Mutations in a minibinder against a glutaredoxin domain

The target was a glutaredoxin domain-containing protein from Spizellomycetales.

Target sequence: MAKPDNVVCEDGVCHIDFSKNKKAAASSSSQSDVSKQVEDAIAKHKVLIYSKTYCPYCDKAKALLKSKNVNYEIIELDTVKDGEKMHAHLKELSGQTTVPNIYINGKHIGGCSDLIELDQSGELDKLLQ

Starting minibinder: QYSYYYFFELMKRLARQHDLFVFDEEIDAHRDFVSEALAQGQEEEARRTFYKIYNYVMRKLAQ

Predicted complex (target, then binder):
């Protein structure tokens, strides 16, 4: 019987090496790669919401921004690859542990209540120009 | 016979026990949203909000 690809022999002892069978296993990116992805997205998009699909305050923030008729980008941390590492970097970068975590023009705006307050003051419309 | 409060506490315990990607702060925020919706007589909104996070937690436990 031919030796399977994932069998590794050393000093007459053979083991199954699961690392060679990685095409079937999910892999995650390094924290440094993910941290760069987060920072690149913040710089790339005029309006960016880090969100989770089940979050009602995220829904409120999305509705407010939709009412402004502007393009905004959403990253759903609970569905994307490496979302936990993205969330960990957002905590470090912004100091905010919760979603929604909102960036406009590369600047940390905060969460849903911060966005609403900014809109009520008229400053949100200025930022969205 | 169980209140929404019981299930929010259950979700926090299960999330910690199984290292789920959901934090106590997020579960508490959903509890507060549900409580406010109920106080305003918005029972369907409260139910939808509860089941969105509850179904997420149960799905992750089944994986």
């Amino acid at each position: 019987m031919a030796k399977p690809d994932n069998v590794v022999c050393e000093d007459g002892v053979c083991h199954i090496d699961f690392s060679k069978n990685k095409k079937a296993a999910a892999s995650s990116s390094s924290q440094s790669d993910v941290s760069k992805q987060v920072e690149d997205a913040i710089a790339k998009h005029k309006v960016l919401i880090y969100s989770k699909t089940y979050c009602p305050y995220c829904d409120k923030a999305k509705a407010l921004l939709k009412s402004k008729n502007v393009n905004y980008e959403i990253i759903e941390l609970d569905t994307v690859k490496d979302g936990e590492k993205m969330h960990a970097h957002l905590k470090e970068l912004s100091g905010q542990t919760t979603v929604p975590n909102i960036y406009i023009n590369g600047k940390h705006i905060g969460g849903c209540s911060d966005l609403i307050e900014l809109d009520q003051s008229g400053e949100l419309d200025k930022l969205l120009q | 016979q169980y209140s929404y409060y019981y299930f929010f506490e259950l979700m926090k315990r299960l999330a910690r026990q199984h290292d789920l990607f959901v934090f106590d702060e997020e579960i508490d925020a959903h509890r507060d949203f549900v409580s406010e919706a109920l106080a305003q007589g918005q029972e369907e909104e409260a139910r939808r909000t509860f089941y969105k996070i509850y179904n997420y937690v149960m799905r992750k436990l089944a994986q």

All structures and binding outcomes here are computed predictions, with no measurements behind them.

The first mutant, F21→M in a binder loop with F33→Y in helix 2, was predicted to be harmless but no improvement. F21 had rested among target K52, L77, D78, G83, E84 and H87. Methionine packed against target E84 and A88, while its backbone hydrogen-bonded to target K52. Y33 kept target P56 and Y57 but lost K60. The new bond may have offset the lost packing. The starting sequence remained the working design.

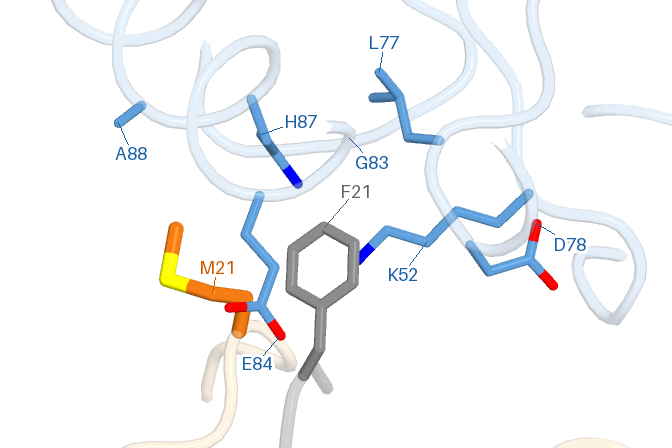
F21→M, with the old side chain gray, the new one orange, and target K52, L77, D78, G83, E84, H87 and A88 blue. Dashes in these pictures mark polar contacts in a single prediction; the text follows the consensus of the predictions, so the two can differ.

E26→F with F33→T, both in helix 2, was predicted to diminish binding greatly. E26 had formed a salt bridge with target K52, and F33 had covered target P56, Y57 and K60. The mutant could not be placed reliably, so its contacts were unknown. Phenylalanine cannot pair charges with a lysine, and threonine offers far less surface than a ring, so either mutation could have been responsible.

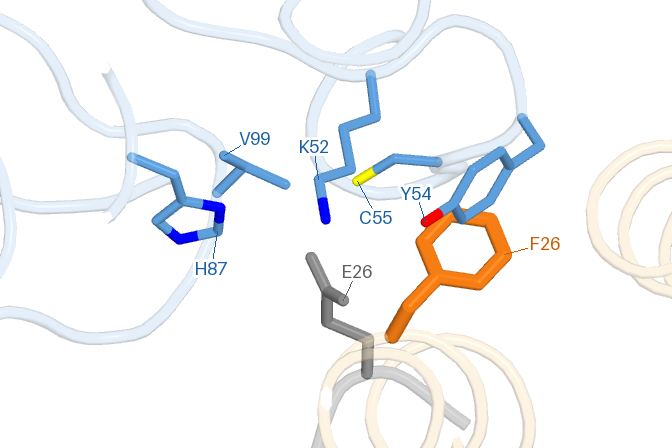
E26→F, overlaid on the earlier design's pose, near target K52, Y54, C55, H87 and V99.

Pairing F21→V with E25→M in helix 2 gave a mutant far inferior by the score, with no dependable model of the complex. E25 had only grazed target T98, whereas F21 had a broad footprint from target K52 to H87. A valine too short to span that patch seemed the likelier cause, although the mutations were not tested separately.

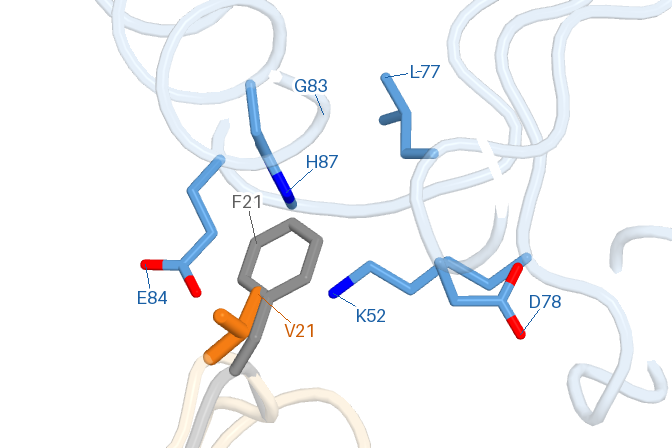
F21→V, overlaid on the earlier design's pose, among target K52, L77, D78, G83, E84 and H87.

E26→D, together with K52→R in the binder's helix 3, was predicted to boost binding greatly. The shorter D26 kept the salt bridge to target K52 and added packing and a hydrogen bond with target Y54. Binder R52 retained the lysine's contact with target Y54 and salt bridge to D59, and also hydrogen-bonded to the target backbone at T53 and Y54. Arginine's several donor groups probably let it serve an acid and a backbone at once. Although binder Y56 stopped packing against target D78, both mutations entered the working design.

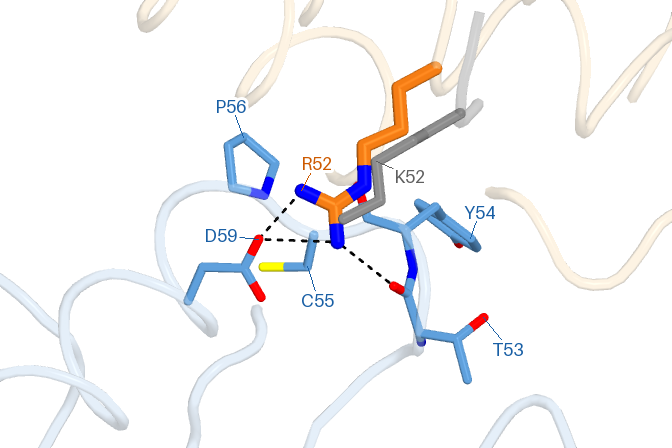
Binder K52→R beside target T53, Y54, C55, P56 and D59.

The neighboring helix 2 mutations D32→G and F33→Y were expected to reduce affinity. Position 32 just brushed target Y57 before and after. Y33 again held target P56 and Y57 but missed K60, and the backbone hydrogen bond to Y57 disappeared, as did binder D26's packing against target Y54. Since tyrosine had been tolerated in the first mutant, glycine's tendency to loosen a helix may have contributed.

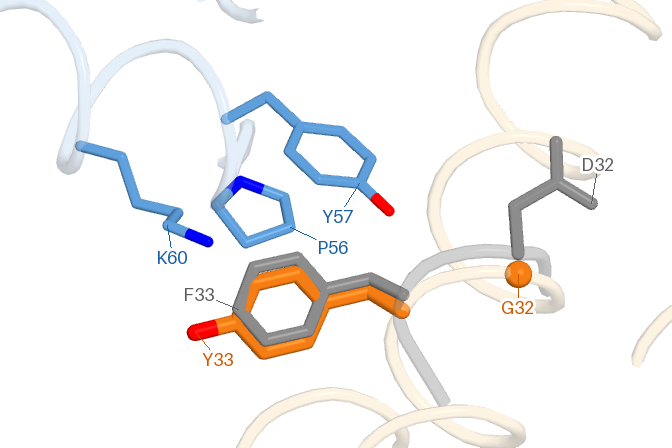
F33→Y and D32→G with target P56, Y57 and K60.

H30→R in helix 2 with Y56→D in helix 3 was predicted to be very harmful, and no trustworthy bound arrangement emerged. H30 had lain against target Y54 and P56, hydrogen-bonding to the Y54 backbone. Binder Y56 had touched the same tyrosine and hydrogen-bonded to target D78. Arginine may have been too bulky, while aspartate removed a ring and may have repelled D78.

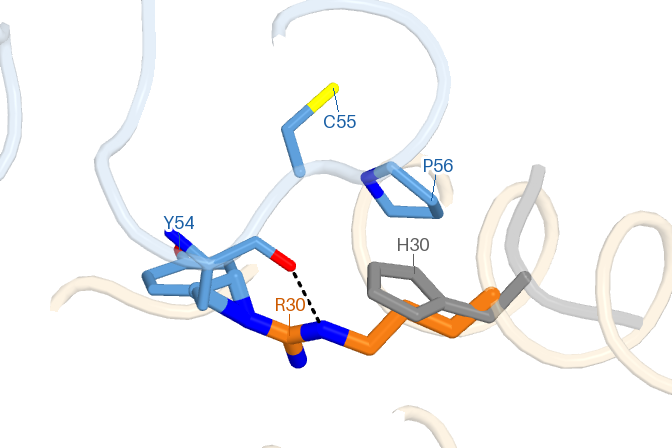
H30→R beside target Y54, C55 and P56.

A large drop in affinity was expected from F33→I with I53→T in the binder's helix 3. F33 had spread over target P56, Y57 and K60, and I53 had leaned on target Y54, but the mutant's placement was too uncertain to compare. Both replacements offered less nonpolar surface, plausibly weakening the packing around both target tyrosines at once.

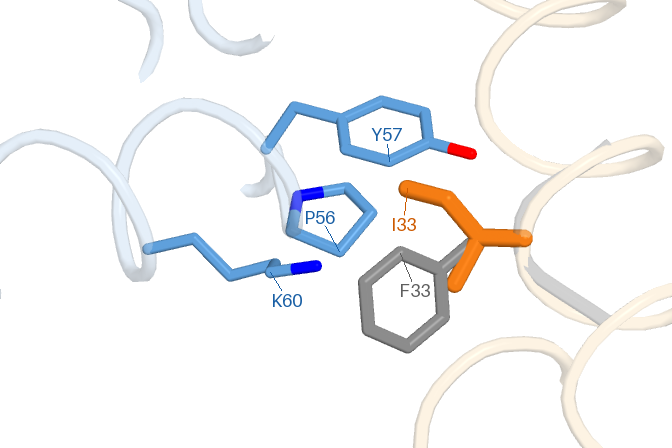
F33→I, overlaid on the earlier design's pose, with target P56, Y57 and K60.

The mutant carrying E36→D in helix 2 and R52→M was inferior by the score. D36 preserved the hydrogen bond to target Y57. M52 still lay against target Y54 but gave up the salt bridge to D59 and the bonds to the T53 and Y54 backbone. Binder F33 also lost target K60. Methionine resembles arginine's nonpolar stem without its charged tip, so the result suggested that the tip mattered.

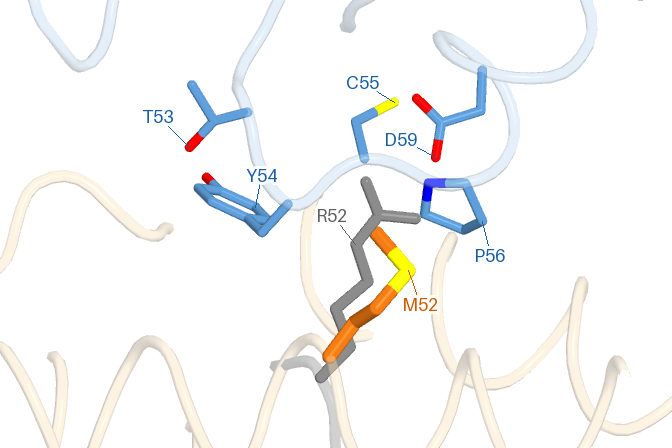
R52→M beside target T53, Y54, C55, P56 and D59.

F21→A with F33→L was predicted to diminish binding sharply, leaving no credible docked structure. The rings had occupied separate target patches, F21 around L77 and H87, and F33 around P56 and Y57. Alanine and leucine are also nonpolar, so size and flat shape, rather than hydrophobicity alone, were probably needed at one or both sites.

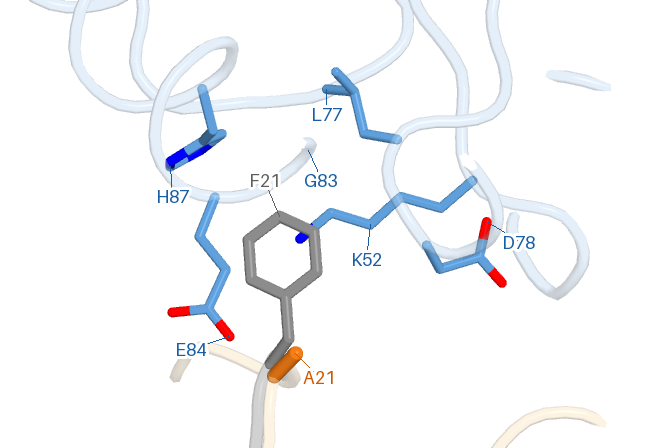
F21→A, overlaid on the earlier design's pose, among target K52, L77, D78, G83, E84 and H87.

Combining E25→D with F33→M was predicted to be very harmful. D25 met target T98 just as glutamate had. M33 kept target P56 and Y57 but lost K60 and the backbone hydrogen bond to Y57, and binder T49 came away from target P56. A flexible methionine may have supported this patch less well than a rigid ring.

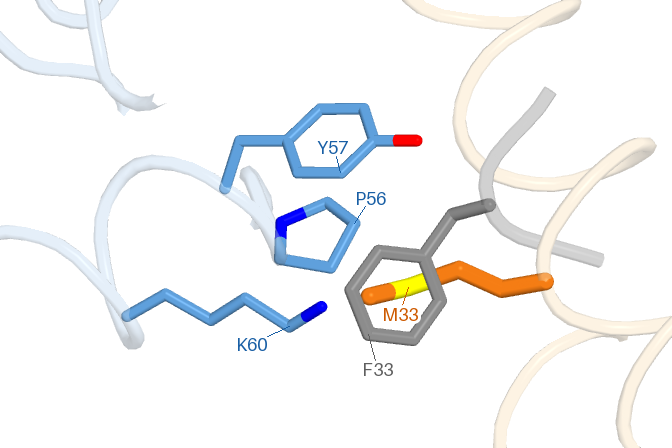
F33→M with target P56, Y57 and K60.

D32→Y with R52→Y was far inferior by the score, and its binding geometry could not be settled. D32 had scarcely reached target Y57, while R52 had engaged target T53, Y54 and D59. Tyrosine can supply neither arginine's charge nor its array of hydrogen bond donors, which made position 52 the more plausible source of the loss.

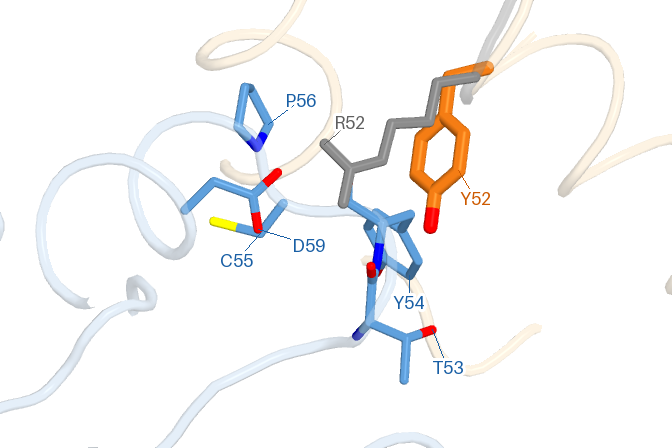
R52→Y, overlaid on the earlier design's pose, beside target T53, Y54, C55, P56 and D59.

D26→Q with I53→L was expected to reduce affinity greatly. Neutral Q26 traded the salt bridge with target K52 for a hydrogen bond, left target Y54 and touched T98. L53 packed against target Y54 as isoleucine had, while binder R52 lost its bond to that residue's backbone. The missing charge and Y54 contacts at position 26 offered the simplest explanation.

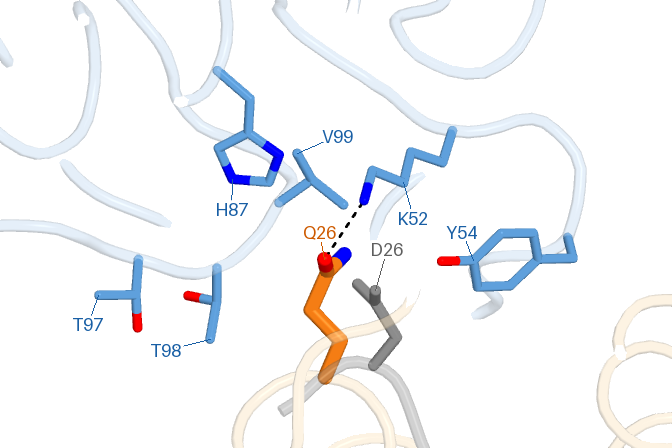
D26→Q near target K52, Y54, H87, T97, T98 and V99.

The loop mutations F21→Y and F23→T were predicted to diminish binding severely. Y21 kept most of phenylalanine's neighbors and gained a hydrogen bond to target H87, but lost target G83. F23 had also rested on H87, whereas T23 made no lasting contact. The added hydroxyl may have fitted poorly, or threonine may have altered the loop's shape.

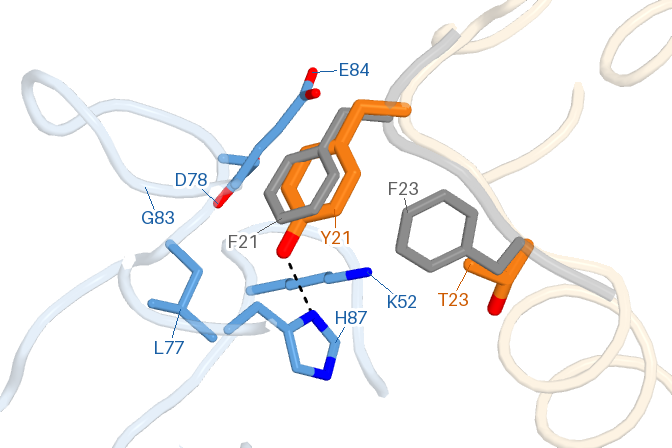
F21→Y and F23→T with target K52, L77, D78, G83, E84 and H87.

F23→P with I53→L was predicted to be helpful, and both mutations joined the working design. P23 gave up target H87 and only skimmed target K52 and Y54. L53 stayed against target Y54, binder Y56 regained its packing with target D78, and binder R52 lost its bond to the Y54 backbone. These exchanges did not clearly explain the gain, though proline may have stiffened the loop favorably. Leucine's acceptability here also pointed toward D26→Q as the trouble in their earlier pairing.

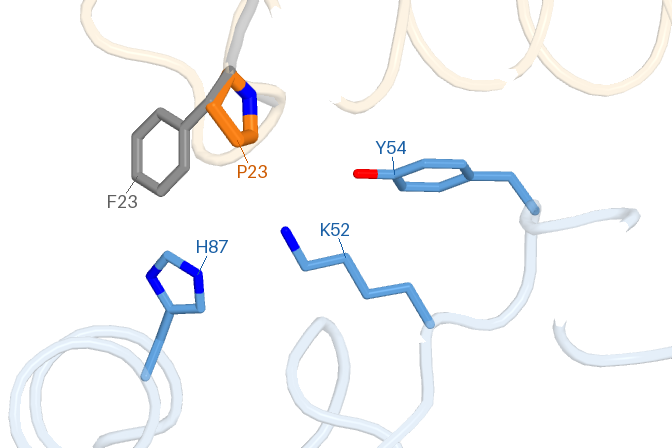
F23→P near target K52, Y54 and H87.

E25→I with the reversion L53→I was far inferior by the score. E25 had lightly touched target T97 and T98, and I25 settled against T98. Binder position 53 contacted target Y54 either way. The contacts did not account for so large a decline, although removing a charge at the interface's edge may have been costly.

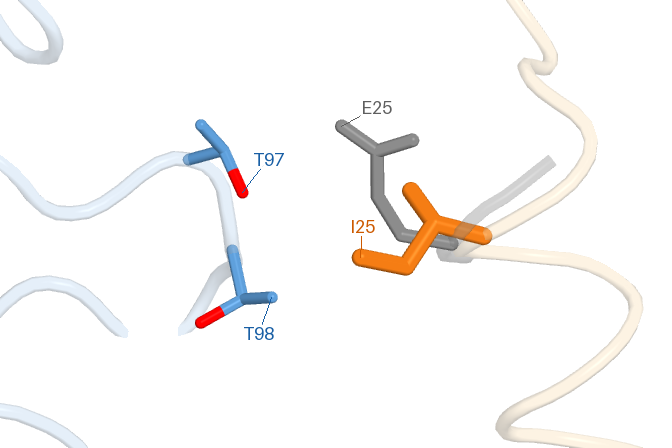
E25→I beside target T97 and T98.

E9→Q in helix 1 with H30→N was expected to enhance affinity, and the pair was carried into the working design. Position 9 had no persistent target contact in either form. N30 lost histidine's hydrogen bond to the target Y54 backbone and merely brushed Y54 and P56. Binder F33 gained a backbone hydrogen bond to target Y57, while binder V22 left Y54 and R52 lost its bond to the target T53 backbone. These changes, mostly losses, left the improvement unexplained, though a smaller residue at position 30 may have let helix 2 settle.

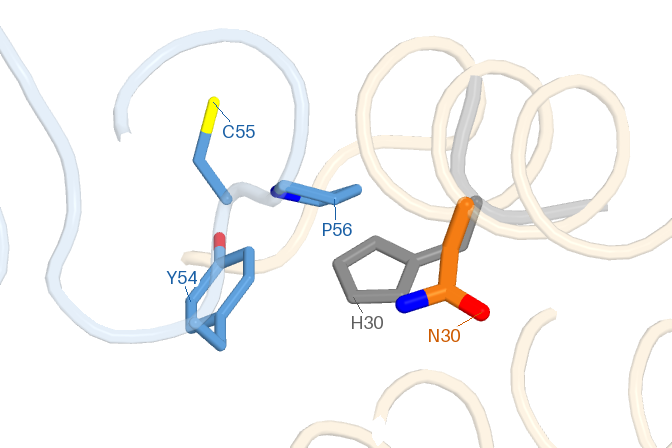
H30→N beside target Y54, C55 and P56.

D32→V with E36→S was predicted to be harmless but brought no gain, so the working design stood. V32, like aspartate, hardly reached target Y57. The short S36 lost glutamate's hydrogen bond to that tyrosine, and binder F33 lost its backbone bond to it as well. Those bonds were apparently dispensable, unless valine compensated in some way.

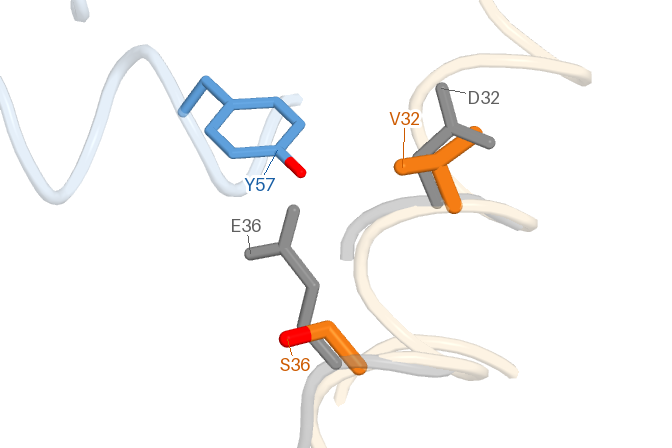
D32→V and E36→S with target Y57.

A29→Y in helix 2 with R52→I was predicted to be very harmful. Y29 lay against target Y57 as alanine had, and I52 kept target Y54 but lost the salt bridge to D59. Binder V22 regained target Y54 and binder Y56 bonded to the target D78 backbone, while E25 left target T98 and F33 lost its backbone bond to target Y57. The decline matched the other mutants lacking a positive charge at binder position 52, though added bulk at 29 may have contributed.

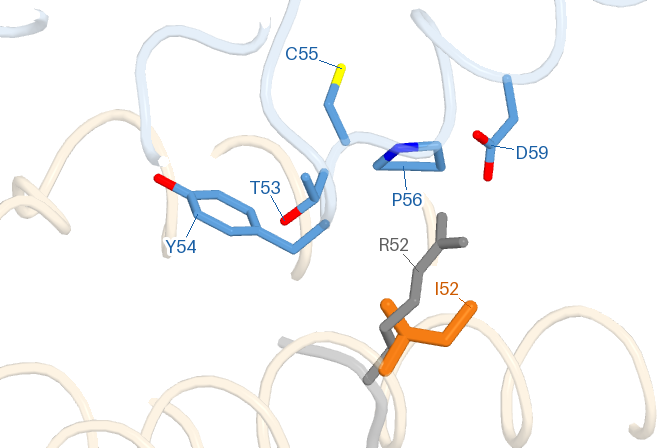
R52→I beside target T53, Y54, C55, P56 and D59.

The best design overall carried E9→Q, F23→P, E26→D, H30→N, K52→R and I53→L, and was far superior to the start by the score, with a confidently modelled interface.

Final sequence: QYSYYYFFQLMKRLARQHDLFVPDEDIDANRDFVSEALAQGQEEEARRTFYRLYNYVMRKLAQ

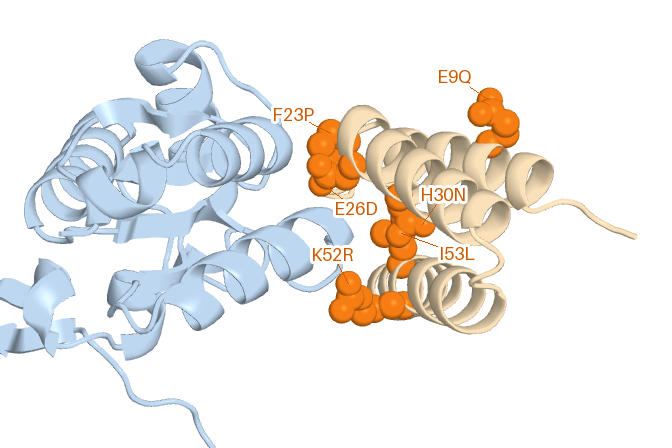
The final complex, with the target pale blue, the binder pale orange and side chains that differ from the start as orange spheres.

Against this target, the predictions favored two charge pairs around target Y54. One used an acid at binder position 26, best seen as aspartate, to meet target K52. The other used a base at binder position 52, best seen as arginine, to meet target D59. Binder L53 and Y56 supplied nonpolar and aromatic packing against Y54, with Y56 also reaching target D78. Phenylalanine was favored at position 21, on the target patch around L77, G83 and H87, and at position 33, over target P56, Y57 and K60, with the small binder residues A29 and T49 alongside.

The predictions also favored designs with proline at 23 and asparagine at 30, despite their sparse contacts, and allowed some latitude at 32 and 36. They disfavored mutants that neutralized either salt bridge, put small or branched side chains in place of either phenylalanine, or replaced E25. Because every mutant carried two mutations, each preference at a single position remained an inference.